# Nanobody variants against a Rhodobacterales glycosyl transferase family 28 C-terminal domain-containing protein

Target sequence: MIFLTVGTQLPFDRLVQSVDAWAEANPSVPVFAQVGAVGRQGYTPRHMDFAASLPAQDYDQRCKTARLVIAHAGTGSFIKALSMGTPLLAMPRRAEFGEHRNDHQVATANHFAGRDGISIVSDPTELAPAITRLLATDAVAPILSPYASDALLASIRTVIFDEQ

Starting nanobody (VHH) binder: QVQLVESGGGLVQPGGSLRLSCAASGSISSFNRVGWYRQAPGEQRESVASMFASGNISYADSVKGRFTISRDNAKNTVALQMNSLKPEDTAVYYCHAVEGDDYRASEYWGQGTQVTVSS

Predicted structure:
């Protein structure tokens, strides 16, 4: 199963619509989507099950058991995926599309780019090929050391303190 | 193996109504997704209505407000109530289900039932 998550505060229709289109073409791979808002202003998925928000235990279980997590580029998405060894495909929210006040998620994505198990796309047209490729490669989730590398710890500290 | 059998298709005038039914051999309460697709001549097959394991329902914009999907767990059937039918609703309608665990799922299709909306 794929778990899509966009955080709880804002919709992320560019991401949700693109993953929903992929789910239509790939019905044998179940997708569950945590979407920020649905109804009058948010896109409602048509090919994957969804919820506006999840209890923390359900969120954690879905992150842990997913074959792939697709997420907005929030710090929590990266930390959760790395701590659970689940492959992550992330797309940053952009201010130019009204998705966030600023481009802080682009900077967050840059701190995590290049790590094993982390894939980043900036454009929704890249999502479907990336999902298909990641599933075909036997999604190698690295065994995250309980003692993360110094470079990873430094990246996490930078992102956490910048987001305060 | 899940078997799906549609019924209730036919000829109807514009503005009329039809009710499609899909009988399943597997328990519909265990499906990841169950719903209806349609295909008009020369067109690609399109999703019309979906019901998910959570109970969430989604409709194509072209049918929202006119079509209603429902299920009857006791009869193990999924229905599509089609109201205010238009000529552009003319198509073969297919029952579709996705069933399996979180790791692997299979899709199943019915044989289809013809719906024709014509004066």
């Amino acid at each position: 199963m794929i778990f899509l998550t966009v955080g709880t505060q804002l919709p992320f229709d560019r991401l949700v619509q693109s993953v929903d289109a992929w789910a239509e073409a790939n019905p044998s791979v179940p997708v569950f989507a945590q979407v920020g808002a649905v109804g009058r202003q948010g896109y409602t998925p048509r090919h994957m099950d969804f919820a506006a928000s999840l209890p923390a235990q359900d969120y954690d279980q879905r992150c842990k058991t997913a074959r792939l997590v697709i997420a907005h580029a929030g710090t929590g998405s990266f930390i959760k995926a790395l701590s659970m060894g689940t492959p992550l495909l992330a797309m940053p929210r952009r201010a130019e599309f009204g998705e966030h006040r600023n481009d802080h998620q682009v900077a967050t994505a840059n701190h995590f780019a290049g790590r094993d198990g982390i894939s980043i796309v900036s454009d929704p047209t890249e999502l479907a090929p990336a999902i298909t490729r990641l599933l075909a490669t036997d999604a190698v989730a690295p065994i995250l050391s309980p003692y993360a590398s110094d470079a990873l710890l430094a990246s996490i500290r930078t992102v956490i303190f910048d987001e305060q | 193996q899940v078997q799906l059998v549609e019924s209730g298709g036919g000829l109807v005038q514009p503005g009329g109504s039809l009710r499609l039914s899909c009988a399943a051999s597997g328990s519909i309460s265990s499906f990841n997704r169950v719903g209806w697709y349609r295909q008009a001549p020369g067109e690609q097959r399109e999703s019309v209505a979906s019901m998910f394991a959570s109970g969430n329902i989604s409709y194509a914009d072209s049918v929202k407000g006119r079509f209603t999907i429902s299920r009857d767990n006791a009869k193990n059937t999924v229905a599509l109530q089609m109201n205010s039918l238009k000529p552009e609703d003319t198509a073969v309608y297919y029952c579709h289900a996705v069933e399996g665990d979180d790791y692997r799922a299979s899709e199943y299709w019915g044989q289809g039932t013809q719906v024709t909306v014509s004066s």

All structures and changes in binding described here were computed, not measured.

## 1. S54G/D102E

Predicted affinity for S54G/D102E fell far below that of the starting design, which remained the running best. Binder S54 had hydrogen-bonded to target D49 through both backbone and side chain, while binder D102 had made a backbone hydrogen bond with target M1. The variant could not be placed reliably, and neither change could be blamed alone.

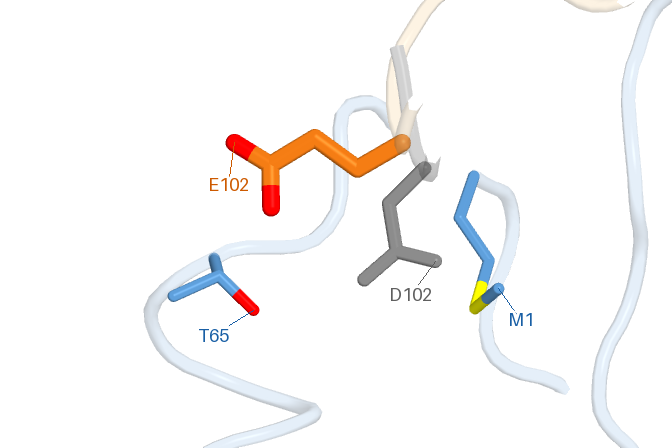
D102E, with the old side chain in gray, the new one in orange, and target M1 and T65 in blue. The close-ups each come from a single predicted structure, whose polar contacts are dashed; the text counts only contacts that most of the models share.

## 2. F52L

The predicted effect of F52L on binding was a large reduction. Binder F52 had lain against target residues R46 through F50, and no convincing pose emerged without it. The smaller leucine probably could not cover that stretch as an aromatic ring did.

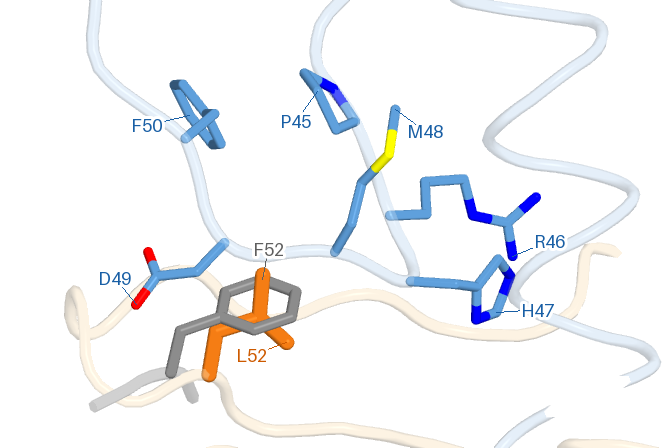
F52L beside target residues P45 through F50.

## 3. R33H/N56L

For R33H/N56L, the computed consequence for complex formation was a large loss. Binder R33 had hydrogen-bonded to the backbone of target H47, and binder N56 to target D49 and the F50 backbone. Histidine has less reach than arginine and leucine's side chain cannot hydrogen-bond, so either could have mattered. No dependable pose was available to inspect.

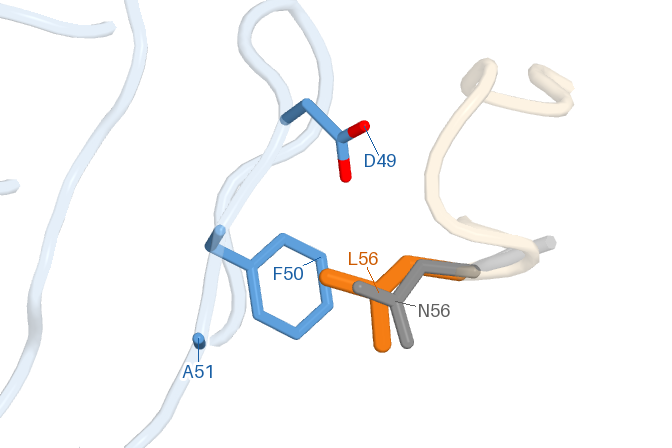
N56L laid onto the earlier pose, with target D49, F50 and A51.

## 4. S54H

Following S54H, predicted binding was essentially unchanged, and the change was not kept. Binder H54 preserved the hydrogen bonds to target D49, added one to R62 and rested against F32. However, the pose shifted and binder R33 lost target H47, so gains and losses may have cancelled.

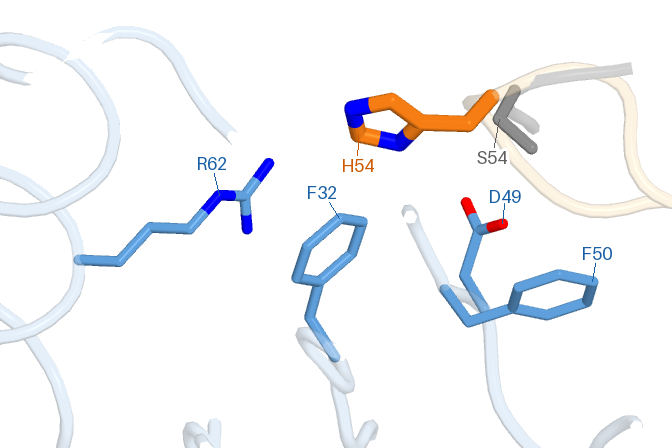
S54H with target F32, D49, F50 and R62.

## 5. R33E

Relative to the running best, R33E was predicted to bind far worse, and its placement was uncertain. Binder R33 had packed against target H47 and bonded to its backbone. Glutamate reverses the charge and cannot donate that hydrogen bond, either of which might explain the drop.

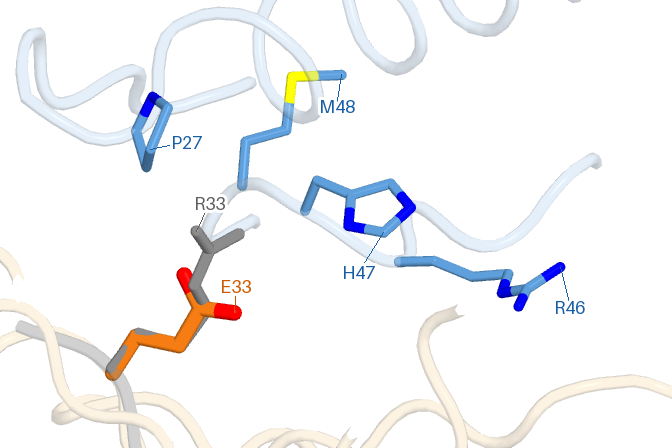
R33E laid onto the earlier pose, with target P27, R46, H47 and M48.

## 6. F52Y/D102L

The F52Y/D102L variant was expected to bind about as well as the running best, and was not adopted. Binder Y52 kept much of the ring packing and hydrogen-bonded to the backbone of target R46 and M48. Binder L102 only grazed target M1, losing the backbone bond as the pose moved. Tyrosine appeared tolerable, although opposing effects could have been hidden in the pair.

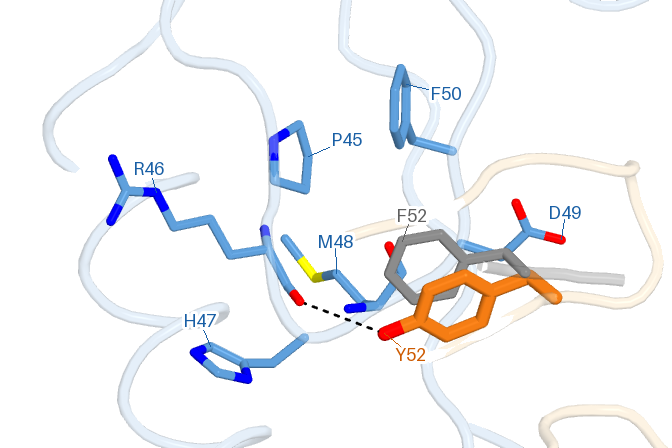
F52Y alongside target residues P45 through F50.

## 7. N32I

Predicted affinity improved with N32I, which became the running best. Binder N32 had hardly reached target P30, whereas isoleucine packed against it. A nonpolar side chain plausibly suited the proline ring better than an amide did.

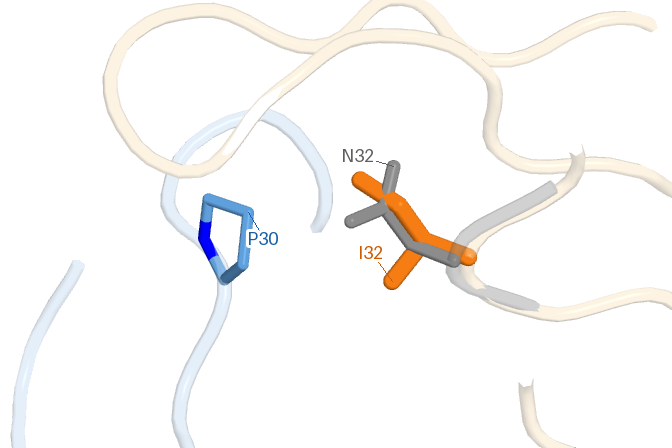
N32I next to target P30.

## 8. S54H

The effect of S54H, now judged against the N32I design, was a large reduction in predicted binding. Binder S54 had still held target D49 through backbone and side chain, but this time histidine gave no trustworthy pose. The contacts did not explain why a previously neutral change fared so differently.

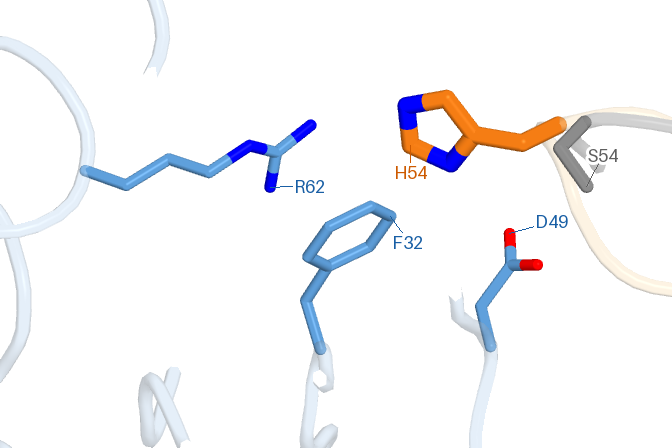
S54H with target F32, D49 and R62.

## 9. E107D

E107D brought a predicted gain in complex formation and joined N32I in the running best. Both acids packed against target P27, so the local contact explained little. Elsewhere, binder Y37 and F52 gained packing on target H47 and R46, respectively, while binder S47 lost its hydrogen bonds to target R46. The shorter side chain may have allowed a closer fit.

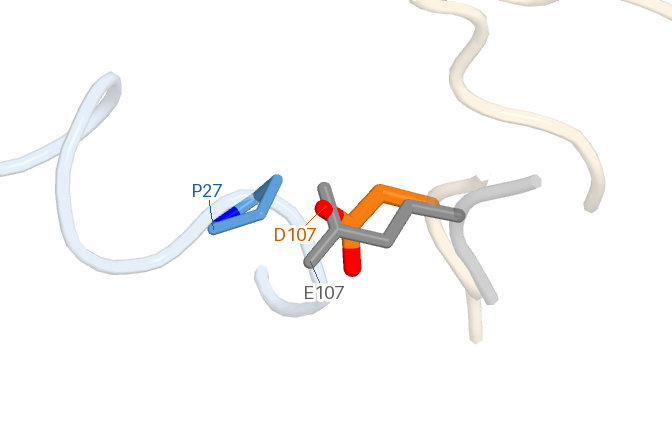
E107D beside target P27.

## 10. Y59W

Following Y59W, the modelled complex showed about the same binding, and tyrosine stayed. Either ring at binder position 59 only brushed target R46, so the extra bulk apparently had little to engage.

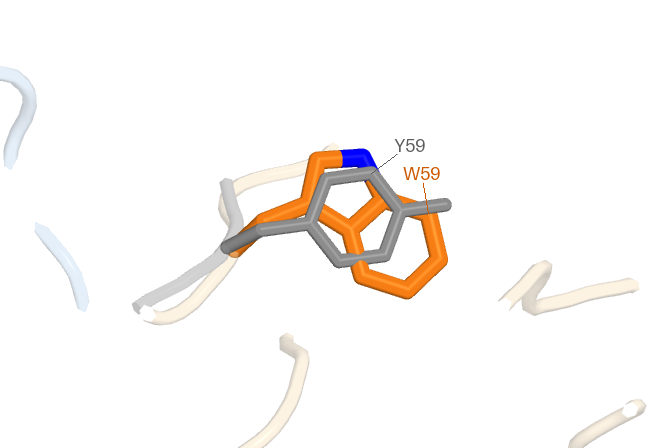
Y59W, with no target residue close enough to be drawn.

## 11. N56F

Compared with the running best, N56F was predicted to bind much worse. Binder F56 packed against target T44, P45 and F50, but gave up asparagine's hydrogen bonds to D49 and the F50 backbone. The pose also shifted, separating binder R33 and Y37 from target H47. Added nonpolar contact seemed a poor substitute for those polar bonds.

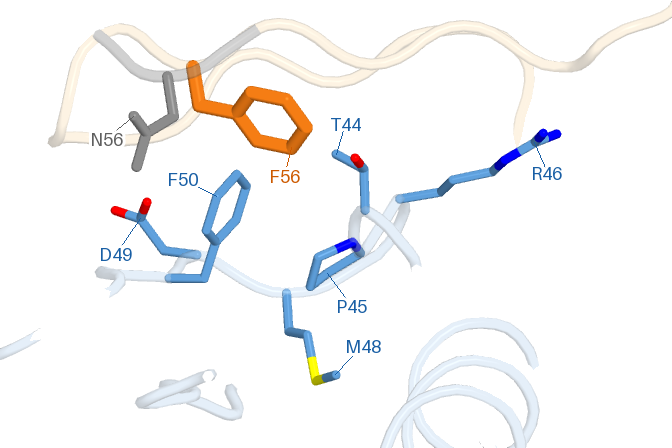
N56F with target T44, P45, D49 and F50 among the residues drawn.

## 12. R33D

The R33D variant was expected to bind far less avidly than the running best, and yielded no credible pose. Binder R33 had been packing against target H47, by now with a hydrogen bond to the R46 backbone. As with glutamate, losing a long, positive hydrogen-bond donor or introducing an acid was the likely cost.

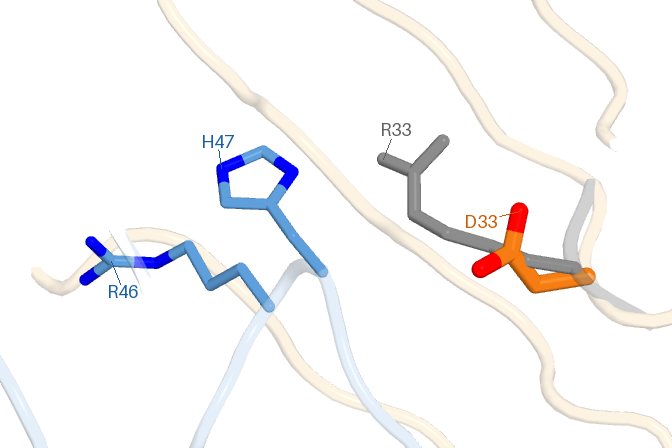
R33D laid onto the earlier pose, with target R46 and H47.

## 13. S58G/V98P

Predicted affinity declined with S58G/V98P, so neither change was kept. Binder S58 had bonded to the backbone of target P45 and packed against R46, while glycine retained only a faint R46 contact. Binder position 98 moved from target P27 to P30, and the shifted pose cost binder R33 and Y37 their contacts with target H47. Both changes alter backbone flexibility, and their effects could not be separated.

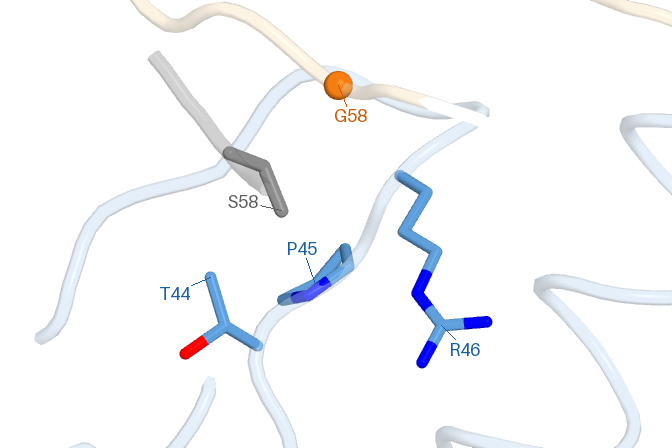
S58G with target T44, P45 and R46.

## 14. I32Y/Y103N

The computed effect of I32Y/Y103N on binding was an improvement, and both changes were carried forward. Binder I32 had by then only skimmed target P30. Tyrosine packed against target M1, P30, V31 and D49 and hydrogen-bonded to the V31 and D49 backbones, as suits a large ring with a polar tip. Binder N103 made no lasting contact, where Y103 had grazed target M1 and T65.

The pose shifted too: binder D61 gained a salt bridge to target R46, binder K64 brought a like charge near that arginine, and binder R33 and Y37 left target H47. Y32 was a plausible contributor, but was never tested alone.

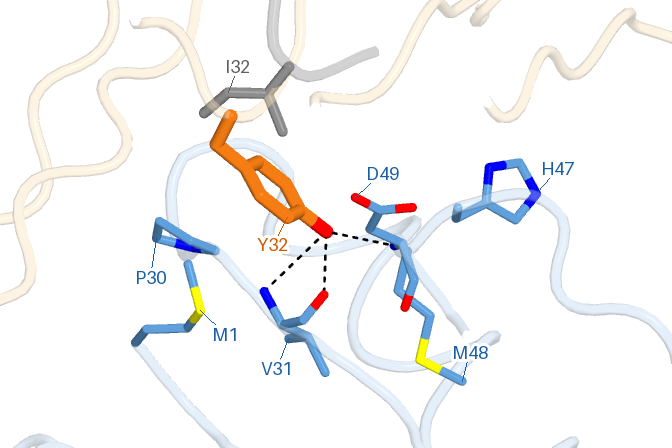
I32Y with target M1, P30, V31 and H47 through D49.

## 15. S54H/N103Y

S54H/N103Y made no clear difference to predicted complex formation, leaving the running best in place. Binder H54 kept the backbone bond to target D49 but traded the side-chain bond for packing on target F32 and A51. The restored binder Y103 met target R67 and hydrogen-bonded to D138. These extra contacts brought no evident net benefit.

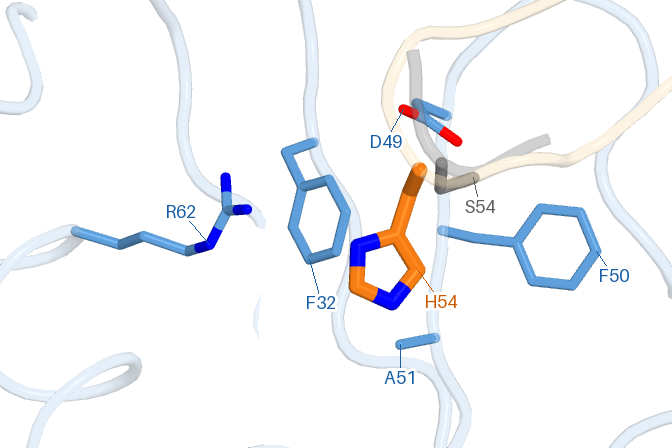
S54H with target F32, D49, F50, A51 and R62.

## 16. D102S

Following D102S, predicted binding stayed about level, and aspartate was retained. Binder D102 no longer had a stable target contact, and serine only just reached target M1, suggesting that this position had become peripheral.

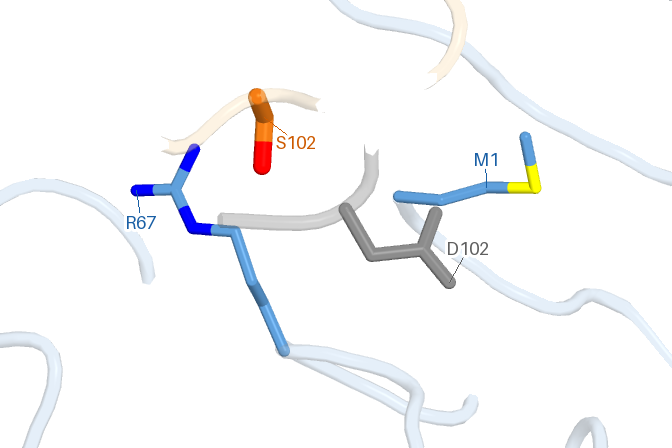
D102S with target M1 and R67, the old binder laid onto the new pose.

## The overall best and what the predictions favored

Variant 14 was the overall best. It carried N32Y/Y103N/E107D relative to the start and was predicted to bind far better, with a confidently modelled interface.

Final sequence: QVQLVESGGGLVQPGGSLRLSCAASGSISSFYRVGWYRQAPGEQRESVASMFASGNISYADSVKGRFTISRDNAKNTVALQMNSLKPEDTAVYYCHAVEGDDNRASDYWGQGTQVTVSS

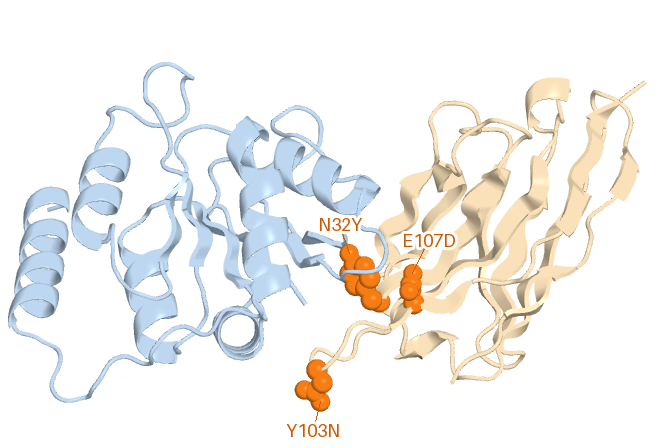
The final complex, with the target pale blue, the binder pale orange and side chains that differ from the start as orange spheres.

The predictions favored a binder whose CDR2 gripped target R46 through F50. That meant an aromatic ring at binder position 52 and small hydrogen-bonding residues around it: S54 and N56 for target D49, and S58 for the target R46 backbone. Binder D61 and R104 added salt bridges to target R46 and D138, respectively.

On the neighboring target patch, P27 through V31, they favored a packing side chain at binder position 32, ultimately tyrosine alongside N103, and aspartate over glutamate at 107. Binder H96, V98 and A105 supplied further packing there.

They argued against leucine at binder position 52, hydrophobic replacements for N56, acids at 33 (tested only before the final pose shift), and the pairs that put glycine at 54 or 58. Histidine at 54 was neutral at best and strongly unfavorable in one background, so serine remained the safer choice.